The binder, a nanobody, covers a surface of the phage NinH protein from Providencia that is made of short strands, their neighbouring loops and part of the N-terminal segment. All structures here are computed, and every change in binding is a prediction rather than a measurement.

Target sequence: MQAEITTIPELLIKHYGNMTAVARELGVYRATVRRFARDLNGSEHLVSRGQLFTMCRQRGTSGNKL

Starting binder sequence: EVQLVESGGGLVQPGRSLTLSCAASGFTISDYLMGWYRQAPGKQRELVAAIVDGGAFDLDSVKGRFTISRDNAKNSIYLQMNSLRPEDTALYYCAAVRRLLRIDYWGQGTQVTVSS

Residues are numbered sequentially along each chain, not by an antibody scheme. In the starting design, binder F57 in CDR2 lies against target H45, L46, F53, T54 and M55. Binder L59 and framework L47 also meet target F53, and L47 reaches S48. The backbone of binder A56 hydrogen-bonds to that of target C56, framework Q44 hydrogen-bonds to target R49, and R99 in CDR3 rests against target I5. Each mutant is compared with the working design, the best variant so far.

## Mutant 1: A56D

A56D, in CDR2, is predicted to stabilize the complex. Aspartate keeps alanine's backbone hydrogen bond to target C56 and adds no contact itself, but the binder shifts. Binder Y37 now hydrogen-bonds to the backbone of target A3, binder V97 touches A3, and binder R99 forms a salt bridge with target E10. The benefit probably comes from this repositioning. A56D enters the working design.

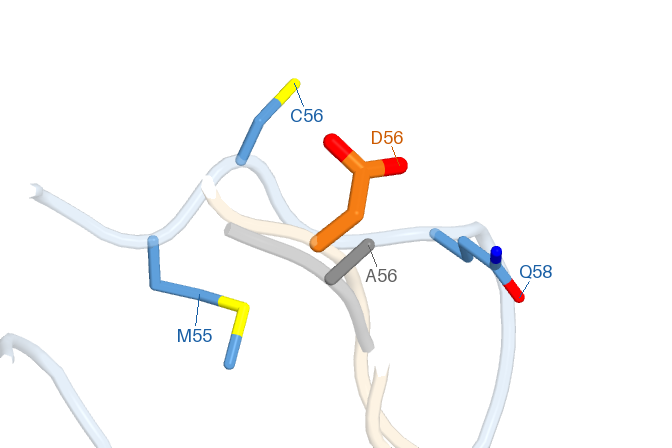
A56D beside target M55, C56 and Q58, with the old side chain gray, the new one orange and target residues blue. Here and below, any dashes link polar atoms that lie close in one sampled model; the description keeps to bonds found in a majority of the models.

## Mutant 2: F57Y

With F57Y, predicted binding is essentially unchanged. The ring still meets target H45, L46, F53 and M55, losing T54 but gaining a hydrogen bond to the backbone of target G42. The backbone of binder G54 also bonds to target T61. The patch seems to accept either aromatic ring, and new hydrogen bonds may only repay the cost of taking polar groups out of water. F57 stays.

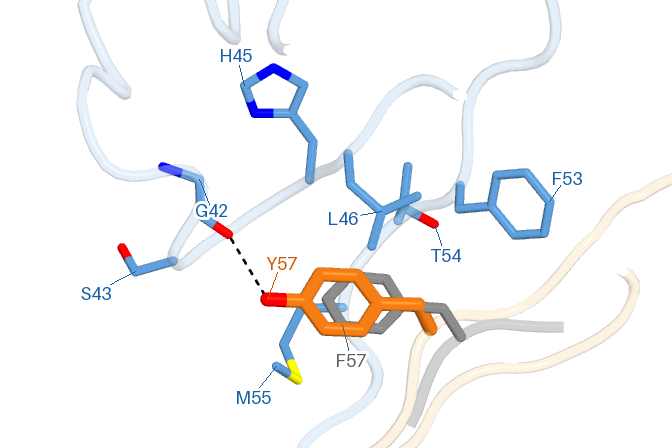
F57Y among target G42, H45, L46, F53, T54 and M55.

## Mutant 3: D53Y

Predicted binding is far weaker with D53Y. This CDR2 aspartate only grazes target T61 and K65, and the mutant cannot be placed reliably on the target. Such slight contacts do not explain the loss, although a bulky ring might disturb the loop. D53 is retained.

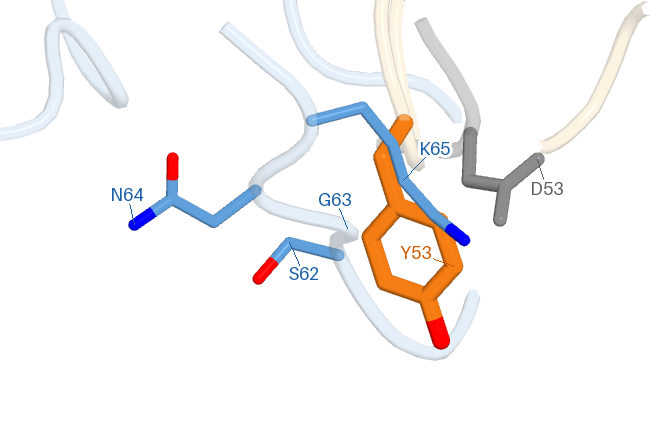
D53Y laid onto the working design's pose, near target S62, G63, N64 and K65.

## Mutant 4: G55M

G55M is predicted to destabilize the complex greatly. The CDR2 glycine brushes the target loop from M55 to Q58, right beside the backbone bond to C56. Methionine yields no dependable model of the complex, perhaps because there is too little room for a side chain. The mutation is dropped.

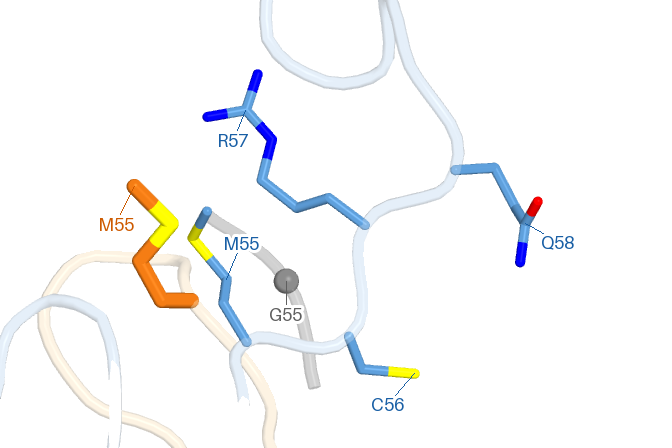
G55M next to target M55, C56, R57 and Q58.

## Mutant 5: R99T

In CDR3, R99T makes predicted binding much weaker. Arginine lies against target I5 while pairing its positive charge with E10 on a target helix. The mutant's position is uncertain, but a short, neutral threonine cannot supply that salt bridge, which is a likely cause. The working design keeps R99.

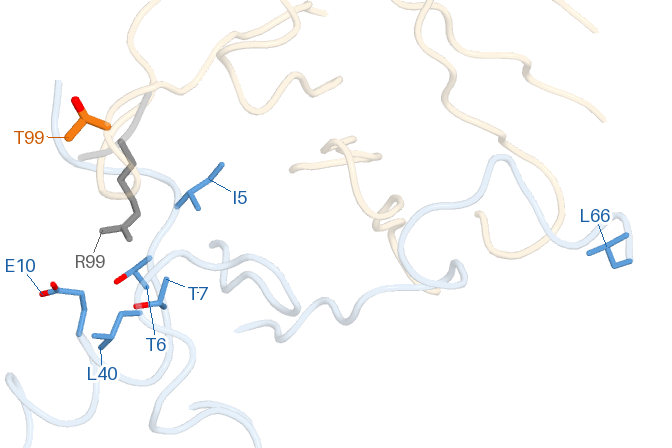
R99T with target I5, T6, T7 and E10.

## Mutant 6: L59V

A large destabilization is predicted for L59V. The CDR2 leucine joins binder L47 and F57 around target F53, whereas the valine mutant has no well-defined placement. Valine is also hydrophobic, but it is shorter and branches nearer the backbone, so it may fail to reach the ring. L59 remains.

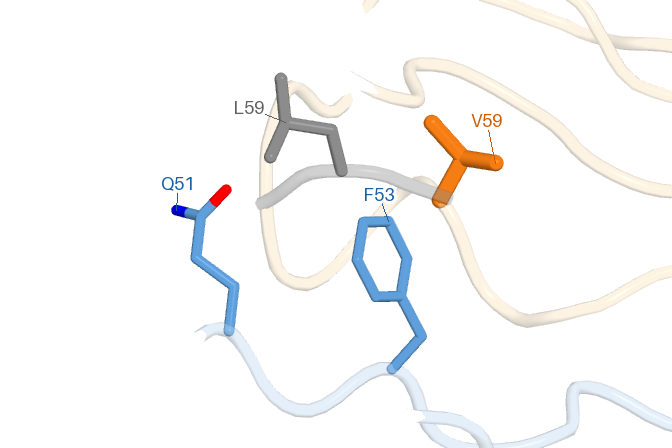
L59V laid onto the working design's pose, beside target Q51 and F53.

## Mutant 7: G55L

G55L is predicted to destabilize the complex severely. Glycine sits lightly against target M55 through Q58, and with leucine no trustworthy arrangement emerges. A branched side chain fares like the flexible methionine, suggesting that the trouble is bulk more than a particular shape. Leucine is not adopted.

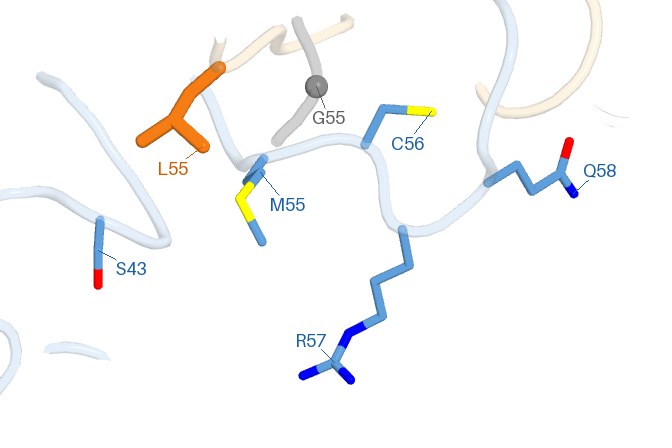
G55L near target S43, M55, C56, R57 and Q58.

## Mutant 8: G55Q

For G55Q, predicted binding is far weaker. Glutamine offers a polar group to the target loop that glycine skims, yet its contacts cannot be assigned with confidence. Polar and nonpolar replacements now agree, so the position probably needs glycine's small size or its unusual backbone freedom. G55 is kept.

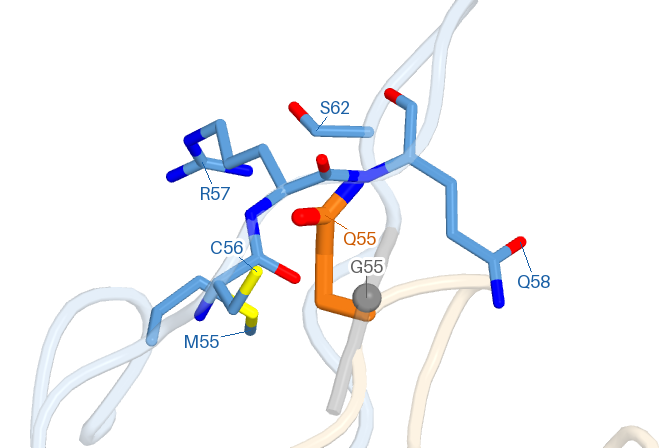
G55Q laid onto the working design's pose, with target M55 through Q58 and S62.

## Mutant 9: Y32D

The CDR1 mutation Y32D is predicted to destabilize the complex greatly. Tyrosine has no persistent contact with the target, and the mutant's placement is unresolved, so the contacts offer no explanation. The ring may support the binder's own loops. Y32 stays in the working design.

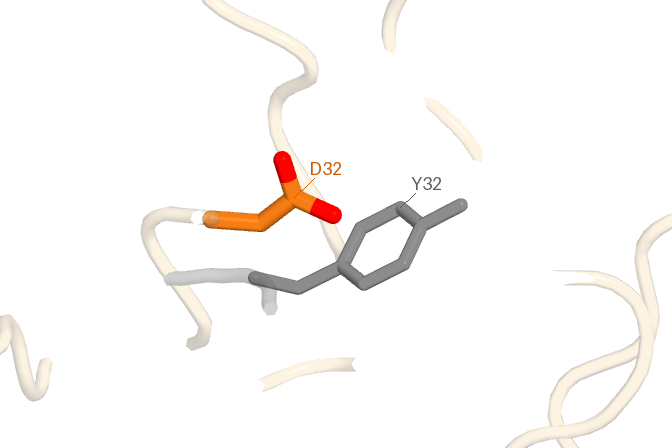
Y32D, with no target residue close enough to be drawn.

## Mutant 10: D104W

Predicted binding becomes much weaker with D104W. The CDR3 aspartate hydrogen-bonds to the backbone of target A3, while the tryptophan mutant gives no reliable binding geometry. Losing the bond, crowding the target's N-terminus or both could be responsible. The working design is unchanged.

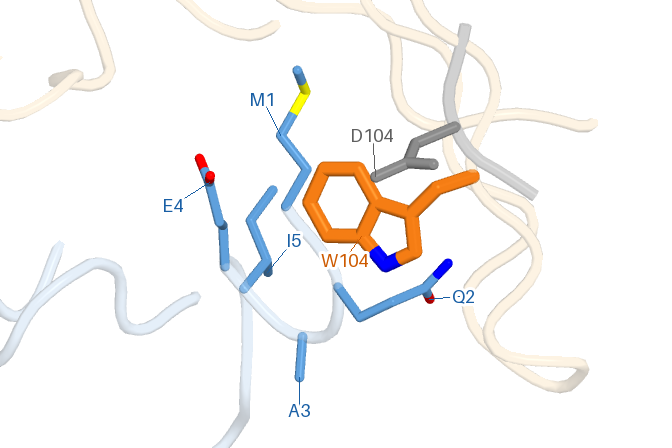
D104W beside target M1, Q2, A3, E4 and I5.

## Mutant 11: R99G

R99G is predicted to destabilize the complex sharply. Glycine removes the side chain that touches target I5 and pairs with E10, and it may also loosen CDR3. Where this mutant would sit is unclear, but as with threonine, the result points to a need for arginine's reach and charge. R99 is retained.

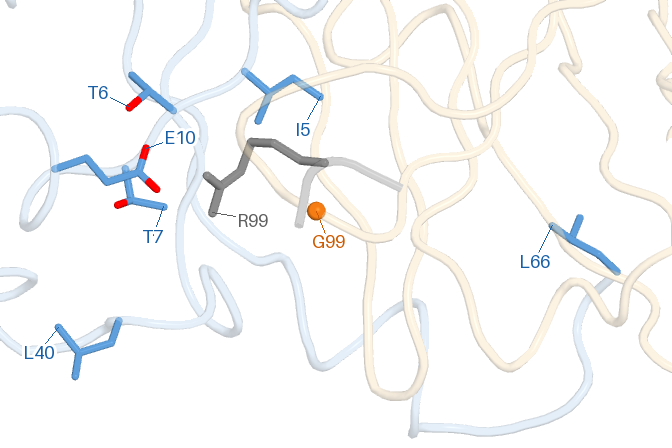
R99G near target I5, T6, T7 and E10.

## Mutant 12: V97I

With V97I, in CDR3, predicted binding is stronger. Valine touches target A3, whereas isoleucine, one carbon larger, meets E4 and I5 as the binder shifts. Binder Y37 leaves target A3 to contact E4 and hydrogen-bond to S48. There are apparent costs too: binder Q44 loses its hydrogen bond to target R49, and binder R45 comes close to that like charge. A better fit along the target's N-terminal segment plausibly outweighs them. V97I joins A56D in the working design.

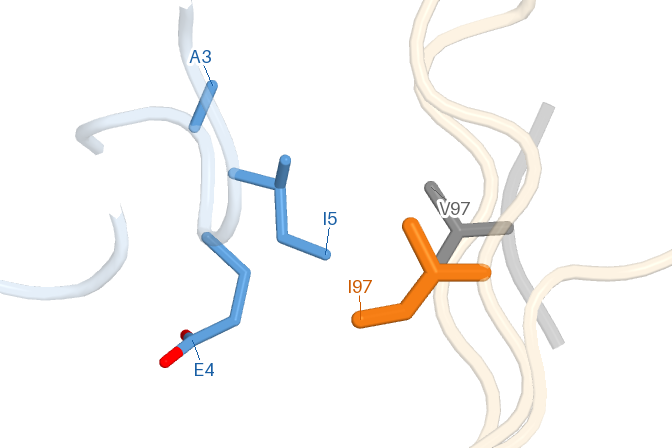
V97I alongside target A3, E4 and I5.

## Mutant 13: R99L

R99L leaves predicted binding far weaker. In the working design, arginine now touches target I5, T6 and T7 and bridges to E10. Leucine keeps I5 and T6 and adds target L66, but gives up T7 and the salt bridge. Elsewhere, binder I97 loses target E4, while binder R45 gains a salt bridge with E4 and trades its packing against target R49 for a backbone hydrogen bond.

Neither these gains nor leucine's hydrophobic contacts appear to compensate. Threonine, glycine and leucine all lack a positive charge, so the pairing with target E10 is the likeliest common requirement. R99 stays.

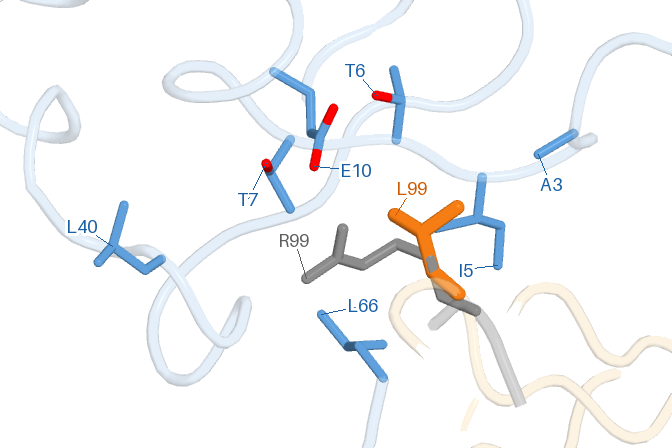
R99L among target I5, T6, T7, E10 and L66.

## Mutant 14: F57K

F57K is predicted to destabilize the complex heavily. Phenylalanine spans target H45, L46, F53, T54 and M55, and the lysine mutant cannot be positioned with any certainty. Since tyrosine is tolerated, this largely nonpolar patch probably suits a broad ring better than a thin chain with a charged tip. F57 is kept.

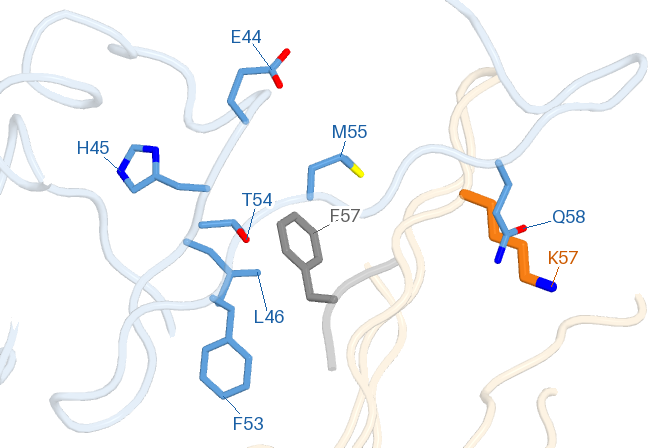
F57K laid onto the working design's pose, among target H45, L46, F53, T54 and M55.

## Mutant 15: D56T

D56T is predicted to stabilize the complex. The backbone bond to target C56 persists, and threonine rests against target Q58, to which aspartate was hydrogen-bonded in the working design. Binder Y37 loses its bond to target S48, and binder I97 and R99 lose touch with target E4 and T7, respectively, so the contacts alone do not explain the gain. Threonine favors an extended backbone and is less costly to remove from water than aspartate, either of which might help. T56 is carried forward.

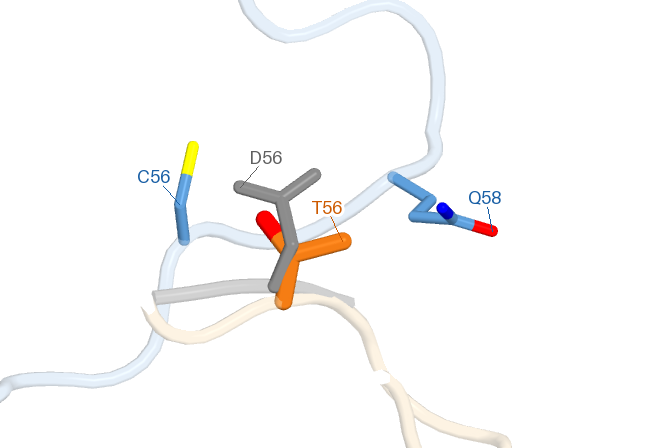
D56T beside target C56 and Q58.

## Mutant 16: D104A

D104A has no appreciable effect on predicted binding. By this stage aspartate no longer bonds to target A3 and merely brushes M1, and alanine makes similarly slight contact with target E4. The contrast with tryptophan suggests that size matters more than charge here, though the two mutations were made in different working designs. D104 remains.

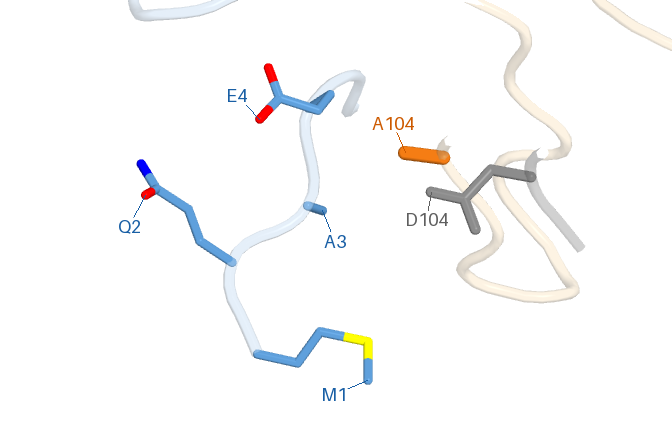
D104A near target M1, Q2, A3 and E4.

## What the target asks of a binder

The best design overall is mutant 15, which differs from the start by A56T and V97I. Its predicted binding is far stronger than that of the starting design, and its interface is modelled with moderate confidence.

Final binder sequence: EVQLVESGGGLVQPGRSLTLSCAASGFTISDYLMGWYRQAPGKQRELVAAIVDGGTFDLDSVKGRFTISRDNAKNSIYLQMNSLRPEDTALYYCAAIRRLLRIDYWGQGTQVTVSS

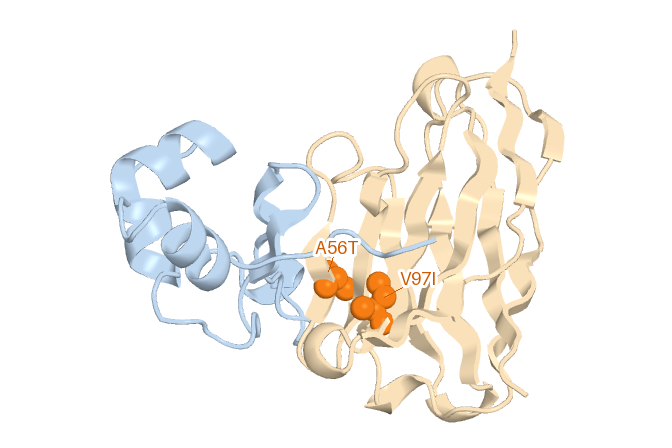
The whole final complex, with the target pale blue, the binder pale orange and the side chains that differ from the start as orange spheres.

The predictions favor a hydrophobic cluster around target F53, with an aromatic ring at binder position 57 and leucine at 59. Framework L47 completes the cluster and Q44 touches target R49, though neither was varied. Binder position 56 pairs its backbone with target C56, and threonine is the preferred residue among those tried. In CDR3, the models favor isoleucine at 97 against target I5, and arginine at 99 to reach both I5 and E10.

The same predictions argue against lysine at binder position 57, shortening 59 to valine, removing the charge at 99, replacing glycine at 55 with a long side chain, or putting a large ring at 53 or 104. They also favor keeping Y32 over aspartate, a reminder that a residue with no lasting target contact is not necessarily free to change.